Biochemist: The binder covers a helix and a neighbouring strand on our target, a DUF2794 domain-containing protein from Alphaproteobacteria.

The target sequence is: MTEQPSSNFFNVKIRSQNRLAAVFPVQFSRRELNDILSIYGTGVINGEWRDYAIDHLGDRAIFSIFRRSSEVPLYRVEKHPALEKRQGLYSVITATGLILKRGHELKNVLKVFDKRKFRVVE

The starting minibinder, 90 residues long, is: SREEAVERFKEYLLRLYDALPEDVEPVLQELAALAAELEVNARYSDDGGVTTYYIFRDEDGEYRGRREVRPADPDDPVAEILAEAEEEEQ

Computed backbone of the complex, before any changes:
């Protein structure tokens, strides 16, 4: 690549393509974040989830859902553009790396959480 | 109510998401107040992990909002991105 990106953490791939994509991380749109936060909020209300983290990375955006932030995340909601032409842009992944659902539309992928509304025991 | 607090917390997270740097502190203070009510801790990393916002309970039990700028970390997702990109060959 003809330019020499700074040693900035964002410059990972601009040197091969002189692309600003590595400078501008993958982000959830406001609508996407709103949809994720709506599902997350129901988990907070019912006491199943306490903490979360949002990471905007060069190759993906991740919303991590924790019981407590001192533990591994229970779930991750990912937006991963490199996968858009394959199994889909969005996925929900468990702590063990199991992909519970992936797809092209976030609201459909988030429906995997509808089961969490089941009572533990009546 | 807890439902009202959750909705306001969501609203302020979206405001933080859109906030200009000079507007961040009031949003973080409001988030800390809501987090105290909900007992929620939160982390939001922006700029590929360079800037991180924390909502957390400190050692005195008080909830706080904080912005931190971090230097590069070998375990940083940015470092992983760099390794992936170099595998593409120049």
């Amino acid at each position: 690549m003809t330019e020499q990106p700074s040693s900035n953490f964002f410059n990972v791939k601009i040197r091969s393509q002189n692309r600003l994509a590595a400078v501008f991380p993958v982000q959830f749109s406001r609508r996407e974040l709103n949809d994720i936060l709506s599902i997350y909020g129901t988990g907070v209300i019912n006491g199943e989830w306490r903490d979360y983290a949002i990471d905007h990375l060069g190759d993906r955006a991740i919303f991590s859902i924790f019981r407590r932030s001192s533990e591994v995340p229970l779930y991750r909601v990912e937006k991963h553009p490199a996968l858009e032409k394959r199994q889909g842009l969005y996925s929900v992944i468990t702590a063990t790396g199991l992909i519970l659902k992936r797809g092209h539309e976030l609201k459909n992928v988030l429906k995997v959480f509808d089961k969490r509304k089941f009572r533990v025991v009546e | 109510s807890r439902e009202e607090a959750v909705e306001r917390f969501k609203e302020y997270l979206l405001r933080l998401y859109d906030a200009l740097p000079e507007d961040v502190e009031p949003v973080l203070q409001e988030l800390a107040a809501l987090a105290a009510e909900l007992e929620v801790n939160a982390r939001y990393s922006d700029d590929g992990g360079v800037t991180t916002y924390y909502i957390f309970r400190d050692e005195d039990g008080e909830y706080r909002g904080r912005r931190e700028v971090r230097p590069a970390d070998p375990d940083d997702p940015v470092a992983e991105i760099l390794a992936e990109a170099e595998e593409e060959e120049q």

How do they meet?

Structural biologist: The binder's first helix lies against the target helix spanning Arg30 to Ile45, while its first strand pairs with the target's backbone from Tyr52 to His56. All structures and binding effects here are computed predictions, not laboratory measurements.

Biochemist: What would you expect from proline in place of the binder's Asp47?

Structural biologist: Expect roughly unchanged binding. This loop aspartate grazes the target's Pro25. Proline rests against Pro25, Gln27 and His56 in a shifted pose, but the added contact brings no clear benefit, so aspartate stays.

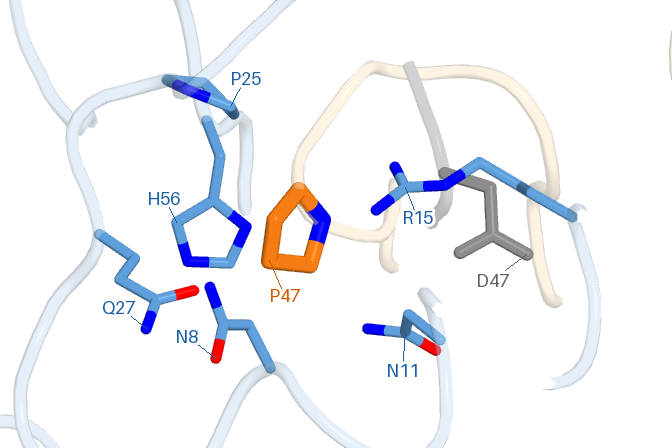
Proline (orange) in place of Asp47 (gray), with nearby target residues in blue, including Pro25, Gln27 and His56. In every panel, a dashed line is a polar contact in that particular model; the description keeps to bonds found in a majority of the models.

Biochemist: Would threonine in place of Ala85 be a step backward?

Structural biologist: No, the prediction is more like standing still. The pose shifts, but neither residue, in the binder's third helix, keeps contact with the target. Alanine stays.

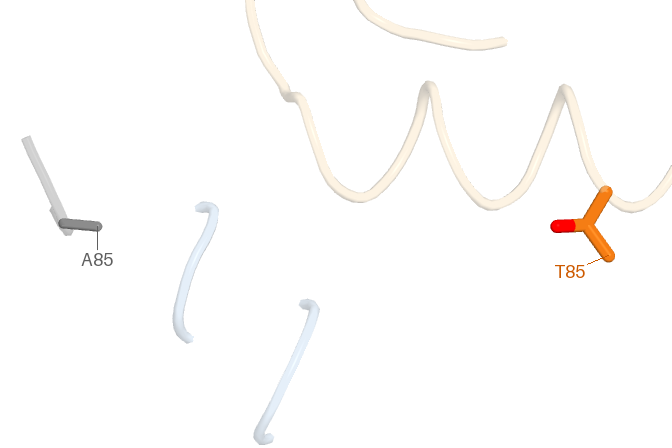
Threonine in place of Ala85, with no target residue close enough to show.

Biochemist: How does arginine in place of Pro21 look for binding?

Structural biologist: Poor; predicted binding deteriorates, so proline stays. It sits in the second helix without lasting target contact, and the variant cannot be placed reliably, leaving the loss unexplained.

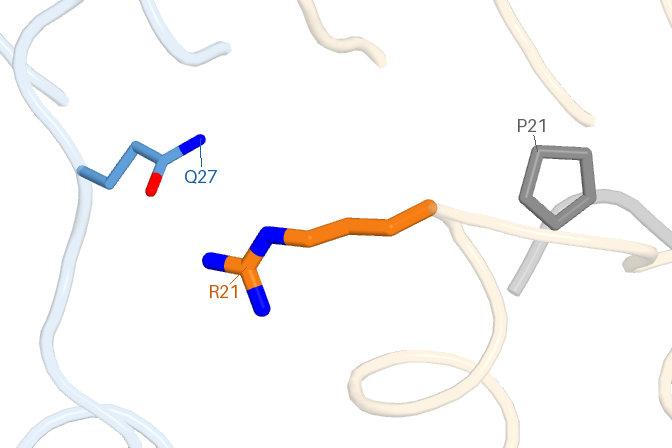
Arginine in place of Pro21, overlaid on the earlier pose near the target's Gln27.

Biochemist: Predict the consequence of aspartate in place of Arg2.

Structural biologist: Probably weaker engagement, so arginine stays. From the first helix, it touches the target's Val44 and hydrogen-bonds to its backbone. Aspartate is shorter and cannot donate that bond, which may matter, though the variant's pose is uncertain.

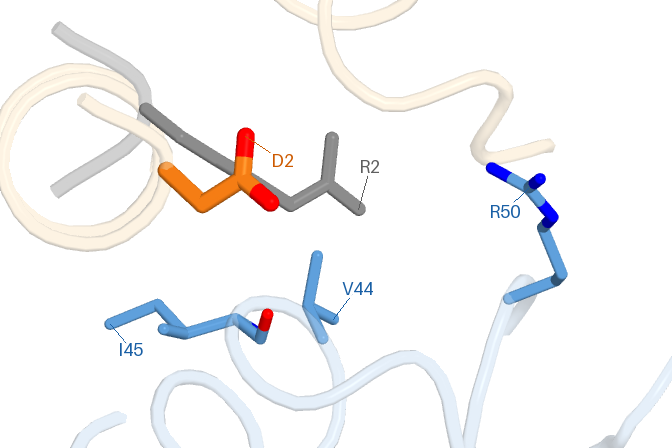
Aspartate in place of Arg2, overlaid on the earlier pose beside the target's Val44, Ile45 and Arg50.

Biochemist: What would you expect from glutamate in place of Asp47?

Structural biologist: Expect about the same binding. The longer side chain keeps the charge and only brushes the target's Pro25 and now His56. The starting sequence remains the best design so far.

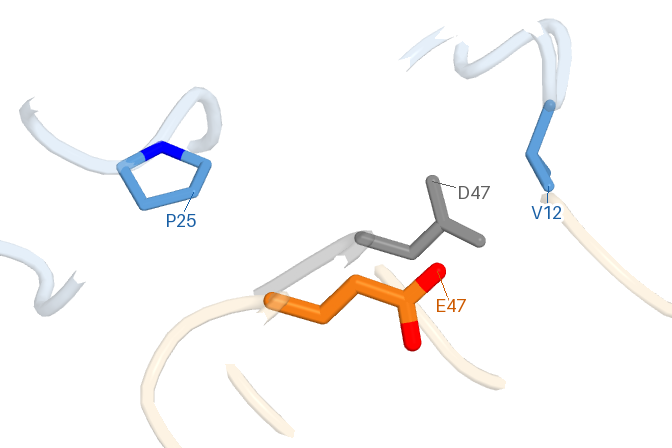
Glutamate in place of Asp47, near the target's Val12 and Pro25.

Biochemist: Would histidine in place of Tyr17 be a step backward?

Structural biologist: No, a large predicted step forward, and the edit is kept. Both rings reach from the first helix to touch the target's Leu33 and hydrogen-bond to the backbone of Phe28. As the pose shifts, histidine trades tyrosine's contact with His56 for one with Arg30, suggesting that the smaller ring fits better beside the target helix.

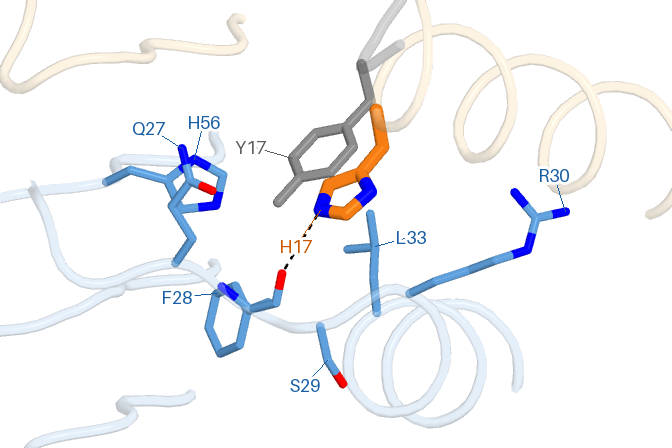
Histidine in place of Tyr17, among the target's Phe28, Arg30, Leu33 and His56.

Biochemist: With His17 carried forward, how does lysine in place of Leu14 look?

Structural biologist: Very poor; predicted binding deteriorates sharply. This first-helix leucine nestles against the target's Arg30, Leu33, Asn34 and Leu37, whereas lysine offers only a hydrogen bond to Asn34. That probably cannot replace the hydrophobic packing, so leucine stays.

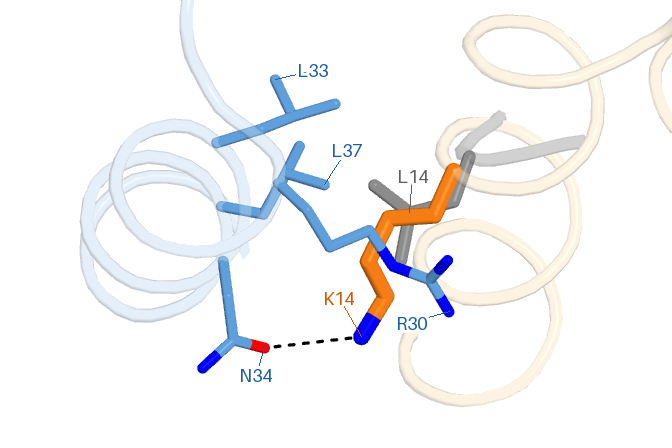
Lysine in place of Leu14, facing the target's Arg30, Leu33, Asn34 and Leu37.

Biochemist: Predict the consequence of tryptophan in place of Tyr44.

Structural biologist: Probably much weaker engagement, so tyrosine stays. On the first strand, it lies against the target's Ile54 and His56; tryptophan retains only Ile54. The binder's His17 also loses its bond to the target's Phe28, perhaps because the bulkier ring displaces the binder.

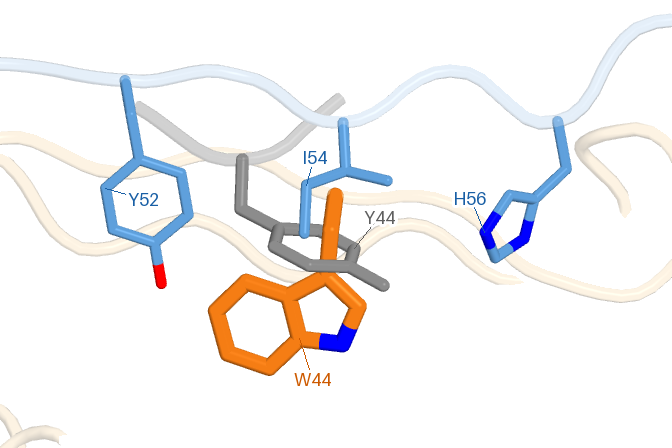
Tryptophan in place of Tyr44, beside the target's Tyr52, Ile54 and His56.

Biochemist: What would you expect from alanine in place of Leu14?

Structural biologist: Expect much weaker binding. Alanine only skims the target's Arg30, Leu33 and Asn34 and misses Leu37. A methyl group seems too small to fill leucine's space, and the edit is dropped.

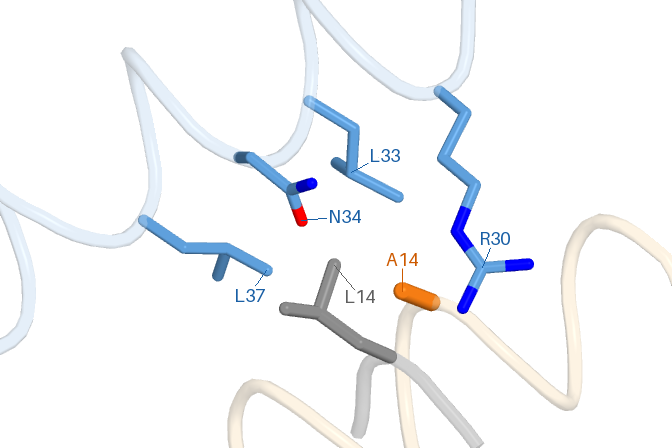
Alanine in place of Leu14, facing the target's Arg30, Leu33, Asn34 and Leu37.

Biochemist: Would valine in place of Glu3 be a step backward?

Structural biologist: No, a predicted step forward. Both residues contact the target's Ile45 from the first helix, but a nonpolar side chain plausibly suits isoleucine better than a charged one. Val3 joins His17 in the best design so far.

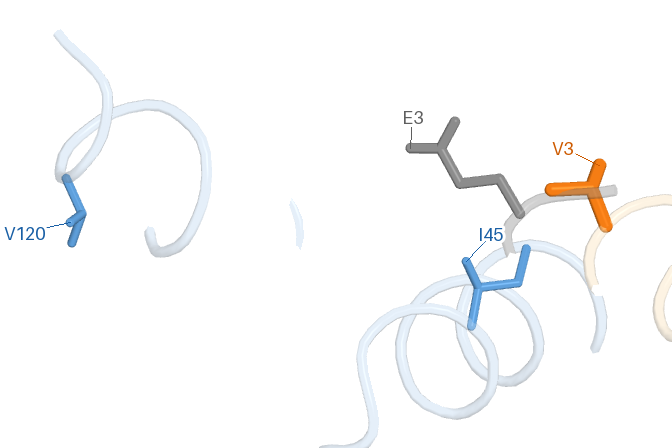
Valine in place of Glu3, near the target's Ile45 and Val120.

Biochemist: How does tyrosine in place of His17 look now?

Structural biologist: Very poor; modelled binding falls steeply, so histidine stays. Tyrosine regains the target's His56 but loses Arg30 and the bond to Phe28. The starting tyrosine made that bond, so the fit against Arg30 seems the more consistent explanation.

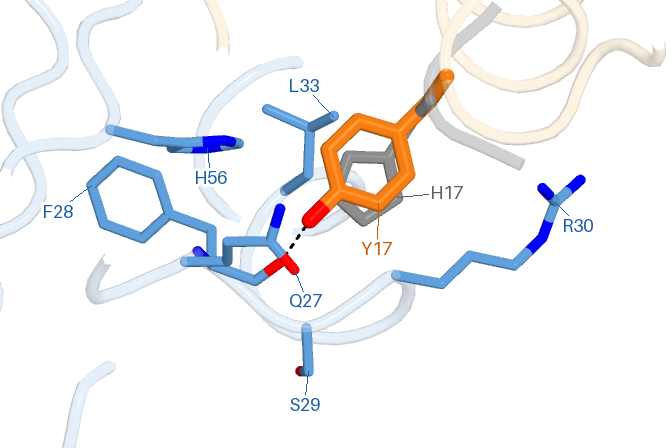
Tyrosine in place of His17, among the target's Phe28, Arg30, Leu33 and His56.

Biochemist: Predict the consequence of lysine in place of Leu13.

Structural biologist: Probably far weaker engagement. Like leucine, lysine reaches from the first helix to the target's Leu37 and Tyr52, but burying a charge there is presumably costly. The pose shifts, and the binder's His17 loses its bond to the target's Phe28. Leucine stays.

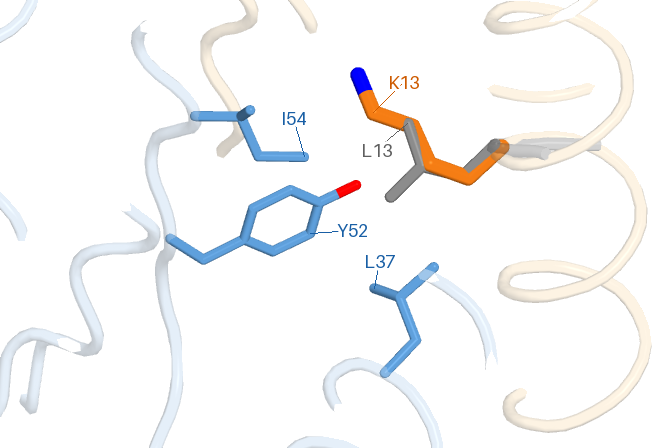
Lysine in place of Leu13, beside the target's Leu37, Tyr52 and Ile54.

Biochemist: What would you expect from phenylalanine in place of Leu14?

Structural biologist: Expect much weaker binding. The ring retains the target's Arg30 and Leu33 but gives up Asn34 and Leu37. Together with lysine and alanine, this suggests that the site needs leucine's shape as well as its hydrophobicity. The edit is dropped.

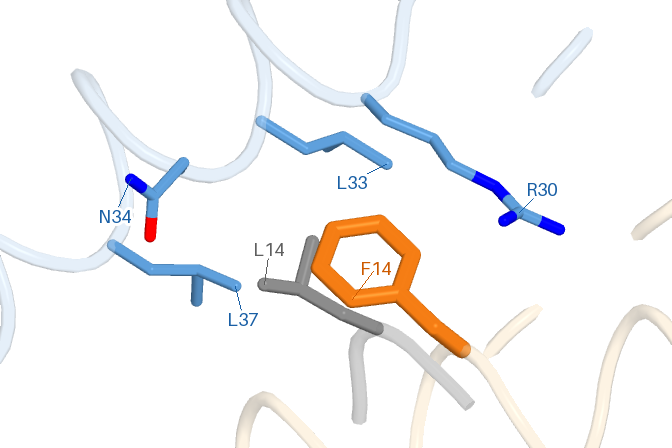
Phenylalanine in place of Leu14, facing the target's Arg30, Leu33, Asn34 and Leu37.

Biochemist: Would asparagine in place of Glu39 be a step backward?

Structural biologist: Yes, predicted binding worsens greatly, so glutamate stays. Both loop residues hydrogen-bond through their backbone to the target's Arg50, so that contact doesn't explain it. Lost charge attraction might, since glutamate forms a salt bridge with Arg50 in the starting design.

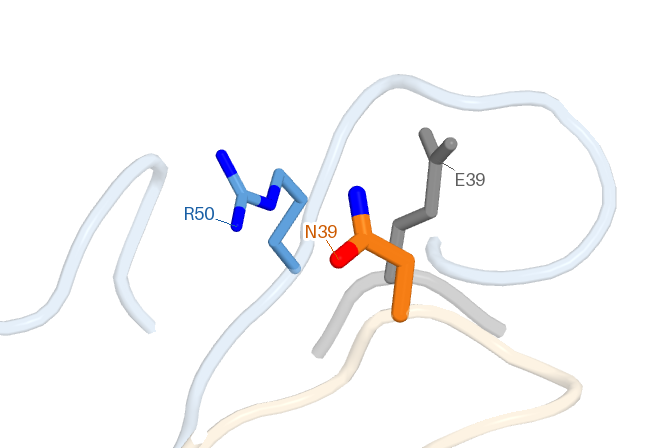
Asparagine in place of Glu39, beside the target's Arg50.

Biochemist: How does phenylalanine in place of Leu13 look?

Structural biologist: Poor; computed binding deteriorates. Phenylalanine keeps leucine's contacts with the target's Leu37 and Tyr52 and adds Ile54. The rigid ring may fit less comfortably despite touching more, and leucine stays.

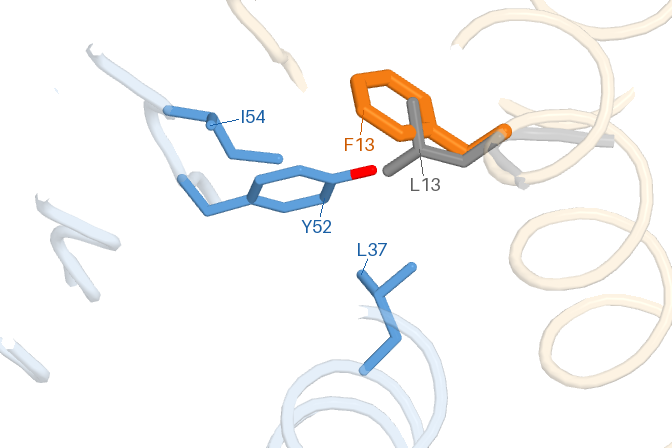
Phenylalanine in place of Leu13, beside the target's Leu37, Tyr52 and Ile54.

Biochemist: Predict the consequence of arginine in place of Leu20.

Structural biologist: Probably weaker engagement, so leucine stays. Neither residue in this loop touches the target consistently, and the shifted pose even gains contacts elsewhere, so the interface offers no clear explanation.

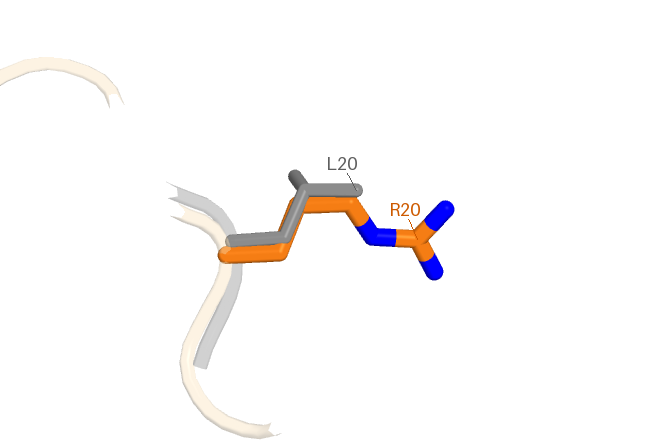
Arginine in place of Leu20, with no target residue close enough to show.

Biochemist: What would you expect from glycine in place of Ala42?

Structural biologist: Expect stronger binding, probably, and the edit is kept. This first-strand alanine rests on the target's Tyr52, while glycine only grazes Tyr52 and Phe9. The binder's Arg2 gains a hydrogen bond to the target's Ile45 backbone, and its Ser45 backbone gains one to the target's His56. Removing the methyl group may let the binder settle into a better pose.

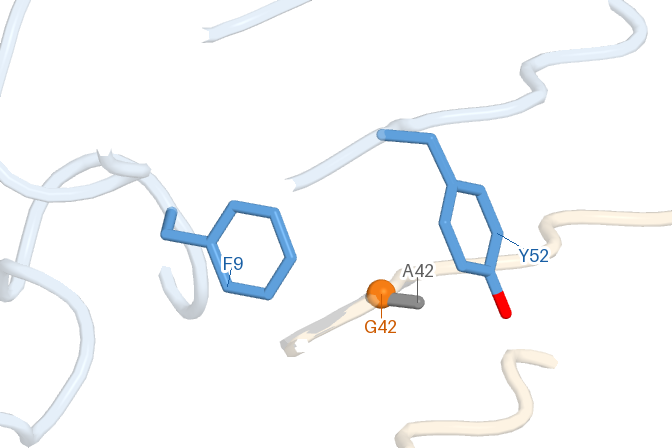
Glycine in place of Ala42, near the target's Phe9 and Tyr52.

Biochemist: Which design is best overall?

Structural biologist: The one carrying Val3, His17 and Gly42, predicted to bind far better than the start, with a confidently modelled interface.

Its sequence is: SRVEAVERFKEYLLRLHDALPEDVEPVLQELAALAAELEVNGRYSDDGGVTTYYIFRDEDGEYRGRREVRPADPDDPVAEILAEAEEEEQ

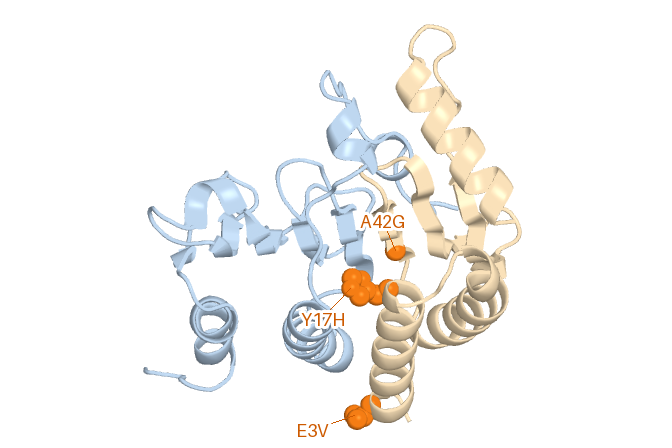
The final complex, with the target pale blue, the binder pale orange, and the edited positions Val3, His17 and Gly42 as orange spheres.

Biochemist: What does this target want from a binder?

Structural biologist: The predictions favor a helix with a compact nonpolar face: Val3 and Val6 around the target's Ile45, Leu13 against its Leu37 and Tyr52, and Leu14 against its Leu33 and Leu37. Polar side chains flank that face, with the binder's Arg2 and His17 bonding to target backbone and Asp18 forming a salt bridge with the target's Arg30.

They also favor backbone pairing through the binder's Asn41, Arg43 and Ser45, with glycine at 42, tyrosine at 44 and glutamate at 39. They disfavor lysine or phenylalanine at 13 and 14, alanine at 14, larger rings at 17 and 44, and aspartate at 2. The edits at 47 and 85 make little predicted difference, but arginine at 20 or 21 is best avoided, even though those positions lie outside the modelled contact surface.